Minibinder variants against futalosine hydrolase

Target, futalosine hydrolase from Bacillota: MSGGKGLSLEKNMDFRYTRKGTTYIRRSWHISMFNQQKVLIATSVTAEQKAIQAGLGRDAQVDVMTIGVGPMSAAAYTAKALASKDYDLVISMGIAGGFKGKAAVESLVVADALIAADLGAESSDGFLPLDDLGFGSIYLRPDQEMVEQVVSTLFAAYPFVHQGAILTRATVTGTEQTASRLIKRYPDAVAEAMEGFGVGTAAKAFGVPFLEIRSISNEVGPRNREAWKLKESLSLLTKVSSVLWRDYT

Starting minibinder: MSIEEKFEKLSEEARKFLEELLEDVEKEAEKAGFKIEELEKMSFEELIKDPRGGKLAEVIKEYAKKVGKPDPESILEKKASRMFKNAIRVLRQ

Modelled complex:
Amino acid sequence: MSGGKGLSLEKNMDFRYTRKGTTYIRRSWHISMFNQQKVLIATSVTAEQKAIQAGLGRDAQVDVMTIGVGPMSAAAYTAKALASKDYDLVISMGIAGGFKGKAAVESLVVADALIAADLGAESSDGFLPLDDLGFGSIYLRPDQEMVEQVVSTLFAAYPFVHQGAILTRATVTGTEQTASRLIKRYPDAVAEAMEGFGVGTAAKAFGVPFLEIRSISNEVGPRNREAWKLKESLSLLTKVSSVLWRDYT
Amino acid sequence: MSIEEKFEKLSEEARKFLEELLEDVEKEAEKAGFKIEELEKMSFEELIKDPRGGKLAEVIKEYAKKVGKPDPESILEKKASRMFKNAIRVLRQ
């Protein structure tokens, strides 16, 4: 058991990989990720909640809560949870859309920035982000060391993981024109979802670290729900929770 | 194909990708005379500038291209930089 410093402690947890017909045993990133931390995972709907919960061990100190769809519901219900119980970390987790060429369907994304992409003003010359208007920042940045540790841990189990900005939108993008405009405006964006900035705002208000992790179910653009990989992306959420909380207790 | 079979196939594909990446990185590092400990302390930019590093950097860029569609060179280099760091971290002793 760690001495309570929050530092990683090495535990013997063997993983196998094969190289040229030879199987090797390697230590993984285990229990060191979230050693003894109480974590709130904020997700939108019951299907996501169930998928995430299925990967958790019974002893994990993780509450998985549905906080609704959209940034307003996410902020309000995350804040309510943080007011009623102490948490060391809040994670916005769920499915998302991946931008073409940035994050393919059936990949994972860990946000290194959360962007309130709809926060701003319309003008005759186009949309003006709130930053450009001088009314505050549209960016929230998770702890970058923690982001890198999560990416590295997930990569060792599932290499189709991306790090980049996740846009929070109140309206799901439904056209190629809008998708192209968003990428032009936010070239570091890799995915689009509806909750992350709301969850992050609540976490920041309570002085709690935050992350956003997404499984890509669809490409951002024209609406084609029949092409969505919903069940596959939910199964990837199960894998995320199983990897991040493996041998956690 | 069932959802479970599709997920198992994706997991196999992911494992094979990782195995091939690690094998190629280790092979090119050895050919170039790099030790893994040395690479662990290098940025991808430093690797590109190192006289020994060109082939290894190209291999990592090729794997980074496989994870997404073609990108502007600056974005591809960011992907490759992260992939380099992660691959070396897995290979370290």

Nothing here has been tested at the bench, and both the structures and the effects on binding are computed predictions.

Trial 1. P72D replaces a proline in a binder loop. The starting design has no reliably modelled placement on the target, so Pro72 has no contacts to describe. Predicted binding is much stronger, and this variant becomes the baseline. Asp72 makes no consistent contact with the target, so the benefit may be indirect, perhaps from freeing the loop of proline's backbone constraint.

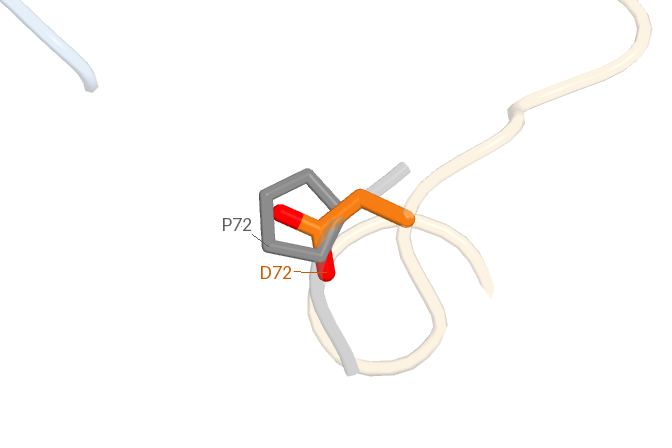
P72D, with the old side chain in gray and the new one in orange; target residues, blue in close-ups, are too distant to appear here. The close-ups each come from a single predicted structure, whose polar contacts are dashed; only those that persist from model to model count as bonds in the text.

Trial 2. E23N removes the charge from a glutamate in the binder's helix 1 that hydrogen bonds to target Tyr24. Predicted binding is about the same, and the baseline stays. Asn23 only grazes target Arg19, and binder Val90 loses its packing against target Phe155. The hydrogen bond apparently contributes little.

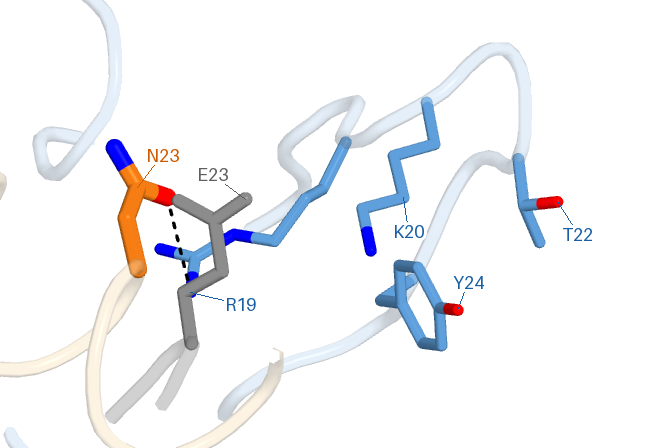
E23N beside target Arg19, Lys20, Thr22 and Tyr24.

Trial 3. I3A+I75V shortens binder Ile3, which rests against target Lys231 from helix 1, and Ile75, which rests against target Lys102 from helix 5. The pair is predicted to improve binding greatly and is carried forward. Ala3 and Val75 keep the same partners, while binder Lys6 loses its salt bridge to target Glu232 and binder Val90 comes off target Phe155. Smaller side chains may fit more easily against these lysines, but the contacts do not explain the gain, and neither replacement can be credited alone.

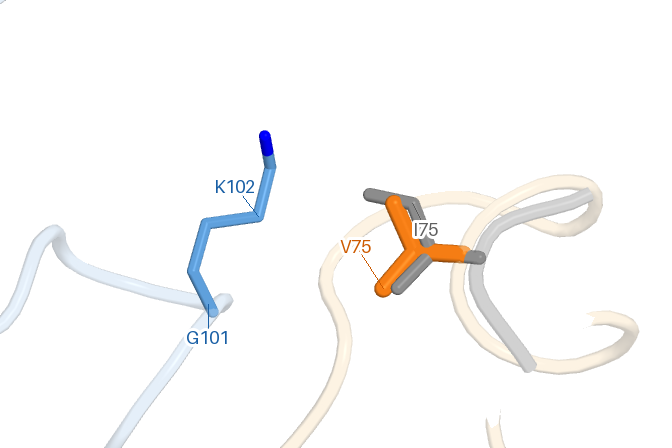
I75V with target Gly101 and Lys102.

Trial 4. E23D shortens binder Glu23, which in this baseline only brushes target Lys20. Predicted binding is essentially unchanged, so glutamate stays. Asp23 makes similarly faint contact with target Arg19. Together with E23N, this suggests a peripheral position where neither length nor charge matters much.

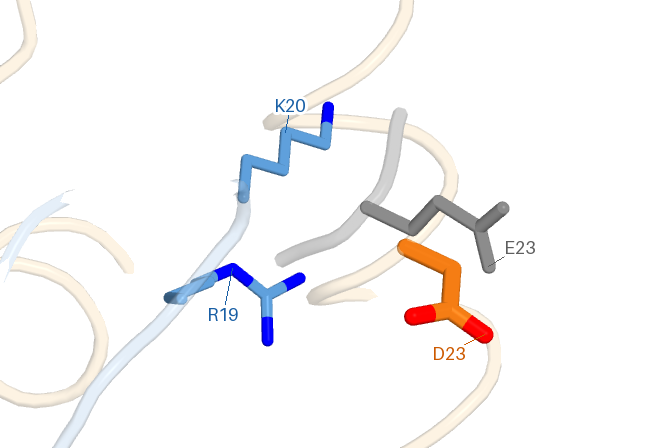
E23D near target Arg19 and Lys20.

Trial 5. F7T+Q93W changes both ends of the binder. Phe7 in helix 1 lies against target Ser235 and Leu236, while the terminal Gln93 has a backbone hydrogen bond to target Arg26 and another hydrogen bond to target Ser28. Predicted binding is much weaker, and the pair is dropped. Thr7 keeps only Ser235. Trp93 trades the hydrogen bonds for packing against target Ser28, Trp29 and Ala156, and binder Val90 regains target Phe155. The cost could come from uncovering the hydrophobic Leu236, from losing the hydrogen bonds, or from both.

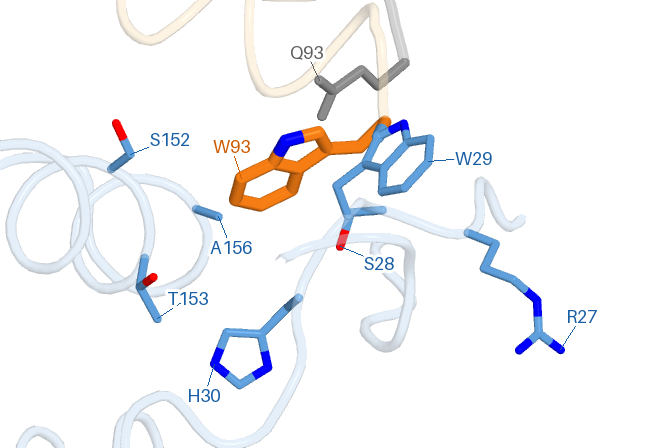
Q93W among target residues including Ser28, Trp29 and Ala156.

Trial 6. K6Y+R82P replaces binder Lys6, which leans on target Glu232, and Arg82 in helix 5, which forms a salt bridge with target Asp112 and touches target Gln163. The combination is predicted to impair binding severely and is not kept. Tyr6 retains Glu232 and hydrogen bonds to target Glu106, while Pro82 has no stable partner. Among other shifts, binder Phe7 loses target Leu236 to binder Leu10, and binder Val90 leaves target Ala156. Proline lacks the backbone NH that a helix uses for hydrogen bonding, so distortion of helix 5 is plausible, though Tyr6 may also contribute.

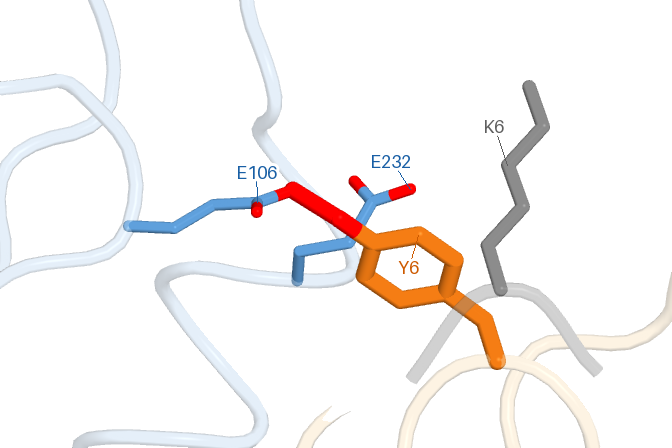
K6Y with target Glu106 and Glu232.

Trial 7. P70V replaces a binder loop proline that lightly touches target Gly101. Predicted binding is weaker, so Pro70 stays. Val70 makes the same marginal contact, and the binder even gains packing elsewhere, against target Pro159, Lys102 and Phe155. Contacts do not account for the decline. This proline may help hold the loop in a useful shape.

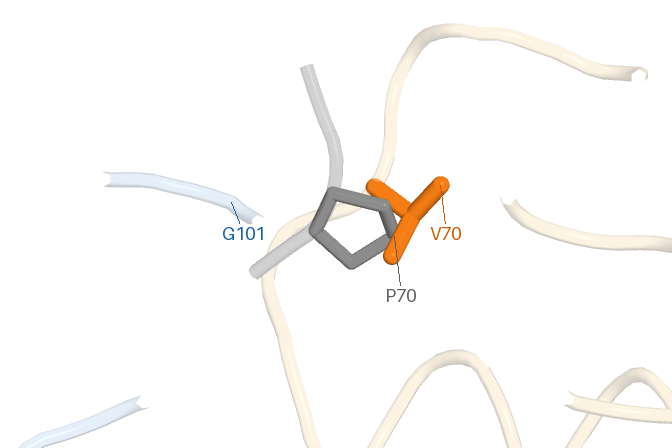
P70V next to target Gly101.

Trial 8. F7N+R89I changes binder Phe7, seated on target Ser235 and Leu236, and Arg89 in helix 5, which lies against target Ser152. Together they are predicted to impair binding, and the baseline holds. Asn7 and Ile89 only skim Ser235 and Ser152, respectively. Thinner packing at either site could outweigh the gains elsewhere, which include a restored salt bridge from binder Lys6 to target Glu232.

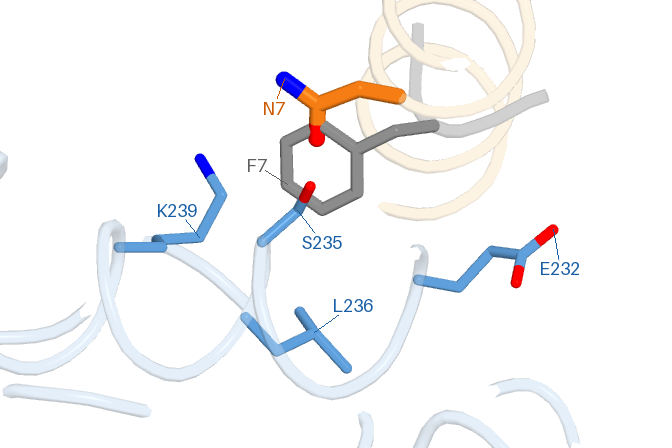
F7N facing target Glu232, Ser235, Leu236 and Lys239.

Trial 9. E26S replaces a glutamate in binder helix 1 that forms a salt bridge with target Arg19. Predicted binding hardly moves, and the replacement is left behind. Ser26 scarcely reaches Arg19, but binder Glu30, one helical turn along, takes up the salt bridge and probably compensates.

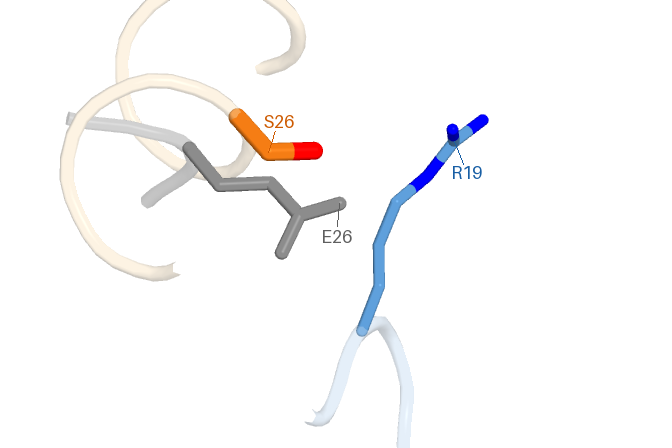
E26S with target Arg19.

Trial 10. R82S+R89Y replaces two arginines in binder helix 5. Arg82 pairs with target Asp112 and touches target Gln163, and Arg89 rests on target Ser152. Predicted binding is stronger, making this the new baseline. Ser82 has no lasting target contact, and Tyr89 stays against Ser152. Binder Ala14, Lys79 and Val90 gain packing against target Pro159, Lys102 and Phe155, respectively, although the same gains accompanied weaker predicted binding with P70V. The two replacements cannot be separated, but the Asp112 salt bridge looks dispensable. That fits a backbone explanation for trial 6.

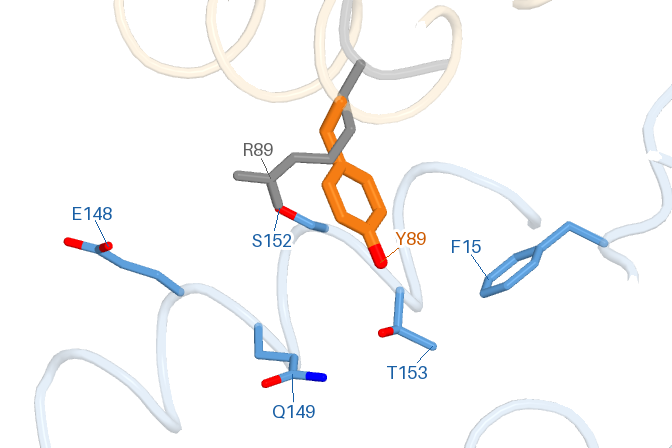
R89Y among target Phe15, Glu148, Gln149, Ser152 and Thr153.

Trial 11. F7R+F17I removes two aromatic rings from binder helix 1, with Phe7 covering target Ser235 and Leu236 and Phe17 covering target Pro159 and Phe160. Predicted binding is far weaker, and both phenylalanines stay. Ile17 keeps its partners, but Arg7 only grazes Ser235, and nearby binder Ala3, Lys6 and Leu10 each lose packing. Despite new contacts elsewhere, the start of helix 1 seems to loosen, perhaps because a charged side chain suits the Leu236 surface poorly. Ile17 may share the blame.

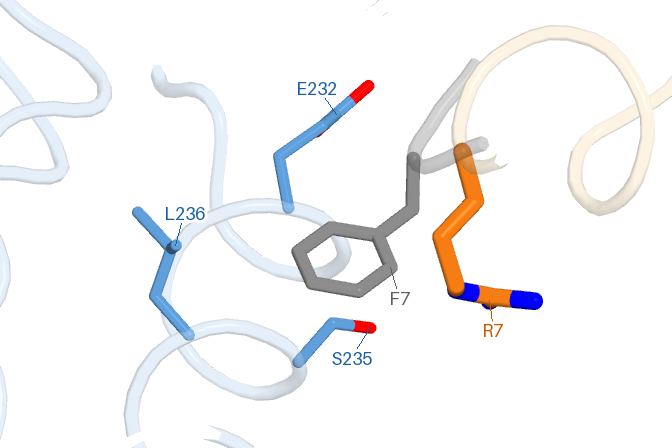
F7R beside target Glu232, Ser235 and Leu236.

Trial 12. D71L+K78Q neutralizes binder Asp71, a loop residue that brushes target Lys100 and Gly101, and Lys78 in helix 5, which just reaches target Asp188. The pair is predicted to impair binding sharply and is discarded. Leu71 sits more closely against Lys100 and Gly101, while Gln78 has no regular contact. Each original residue lies near an opposite charge on the target, so lost electrostatic attraction is one possible cause. An altered loop shape is another.

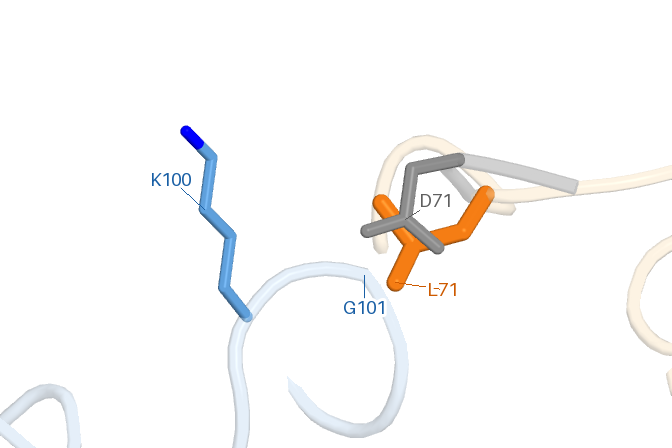
D71L with target Lys100 and Gly101.

Trial 13. F17L+V67F changes binder Phe17, which contacts target Pro159 and Phe160, and the binder loop residue Val67, which contacts target Phe160 and His162. Much weaker binding is predicted, so the baseline stands. Leu17 keeps only Phe160, and Phe67 covers Pro159 and Phe160 but leaves His162. Packing against target Glu232, Tyr158 and Lys102 is also reduced. A ring supplied from the loop may be a poor substitute for one on helix 1, or it may crowd the site.

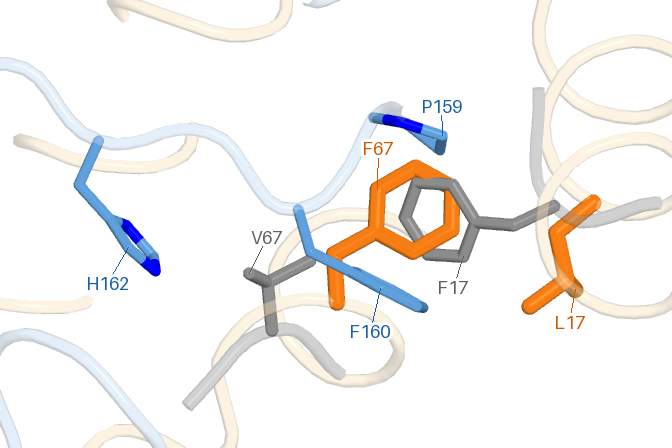
F17L+V67F around target Pro159, Phe160 and His162.

Trial 14. F7Y+E19P adds a hydroxyl to binder Phe7, which sits on target Ser235 and Leu236, and replaces Glu19, a helix 1 residue in faint contact with target Thr18. Predicted binding is far weaker, and neither replacement is kept. The binder can no longer be placed reliably, so no new contacts can be read. Proline may disrupt helix 1, though a poorly accommodated tyrosine hydroxyl cannot be excluded.

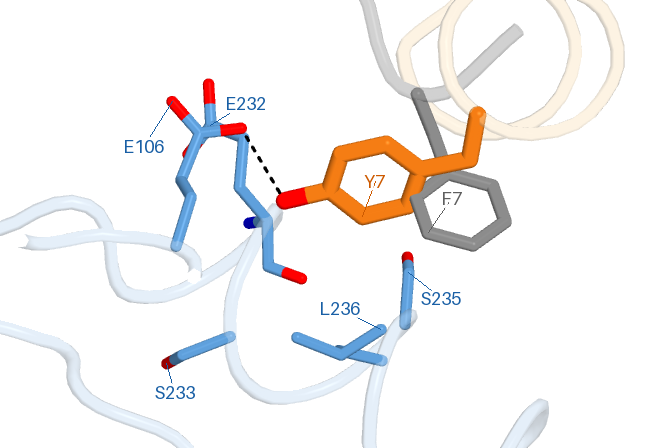
F7Y with target Glu106, Glu232, Ser233, Ser235 and Leu236.

Trial 15. K79Y replaces a lysine in binder helix 5 that lies against target Lys102 and His162, hydrogen bonding to the Lys102 backbone and to His162. Predicted binding is about level, and Lys79 is retained. Tyr79 reproduces these interactions, which suggests that reach and a hydrogen-bonding tip matter more here than positive charge.

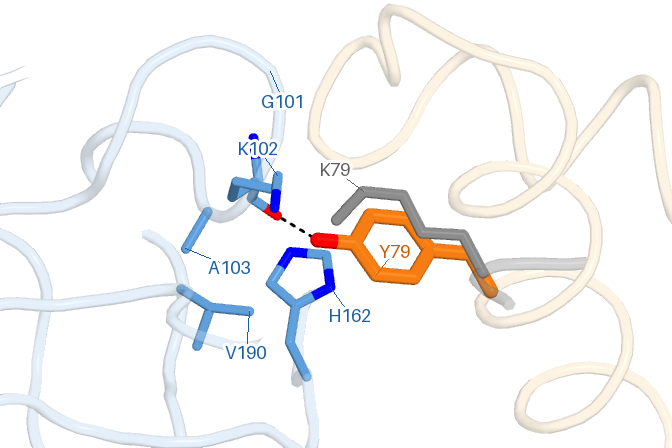
K79Y among target residues including Lys102 and His162.

The best design of the series is the baseline from trial 10, carrying I3A+P72D+I75V+R82S+R89Y. Its predicted binding is much stronger than that of the start, and its interface is modelled with confidence.

Final sequence: MSAEEKFEKLSEEARKFLEELLEDVEKEAEKAGFKIEELEKMSFEELIKDPRGGKLAEVIKEYAKKVGKPDDESVLEKKASSMFKNAIYVLRQ

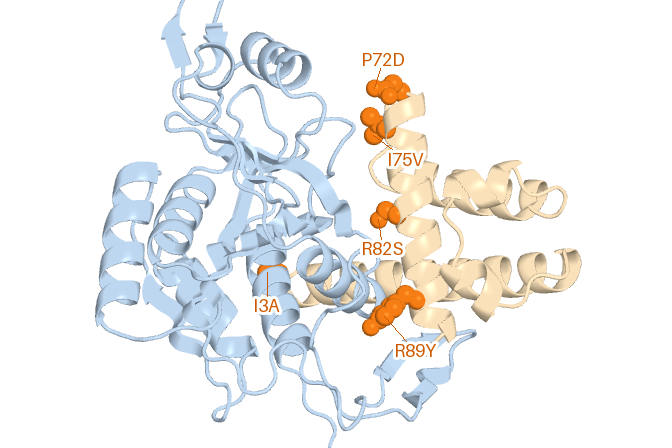
The final complex, with the target in pale blue, the binder in pale orange and the side chains that differ from the start as orange spheres.

The predictions favor a binder that covers target Phe155, Ala156, Tyr158, Pro159 and Phe160 with hydrophobic side chains. Here these are binder Leu10, Ala14, Phe17, Leu18, Leu21, Val67 and Val90, with Phe7 extending the surface to target Ser235 and Leu236. Phenylalanine looks preferable at binder positions 7 and 17. Every variant lacking either has weaker predicted binding, although each carries a second replacement.

Around that core, the modelled interface uses polar side chains: binder Lys79 at target Lys102 and His162, binder Asn86 at target Ser152, and salt bridges from binder Lys85 and Glu26 to target Glu148 and Arg19. The binder's C-terminal backbone also hydrogen bonds to target Arg26. Binder position 79 accepts tyrosine, and positions 23 and 26 tolerate the smaller polar residues tried.

Elsewhere on the binder, the predictions favor Ala3 with Val75, Ser82 with Tyr89, and a loop containing Pro70 and Asp72. They argue against putting proline inside helix 1 or 5, neutralizing Asp71 and Lys78 together, and assuming that extra contacts alone make a better design.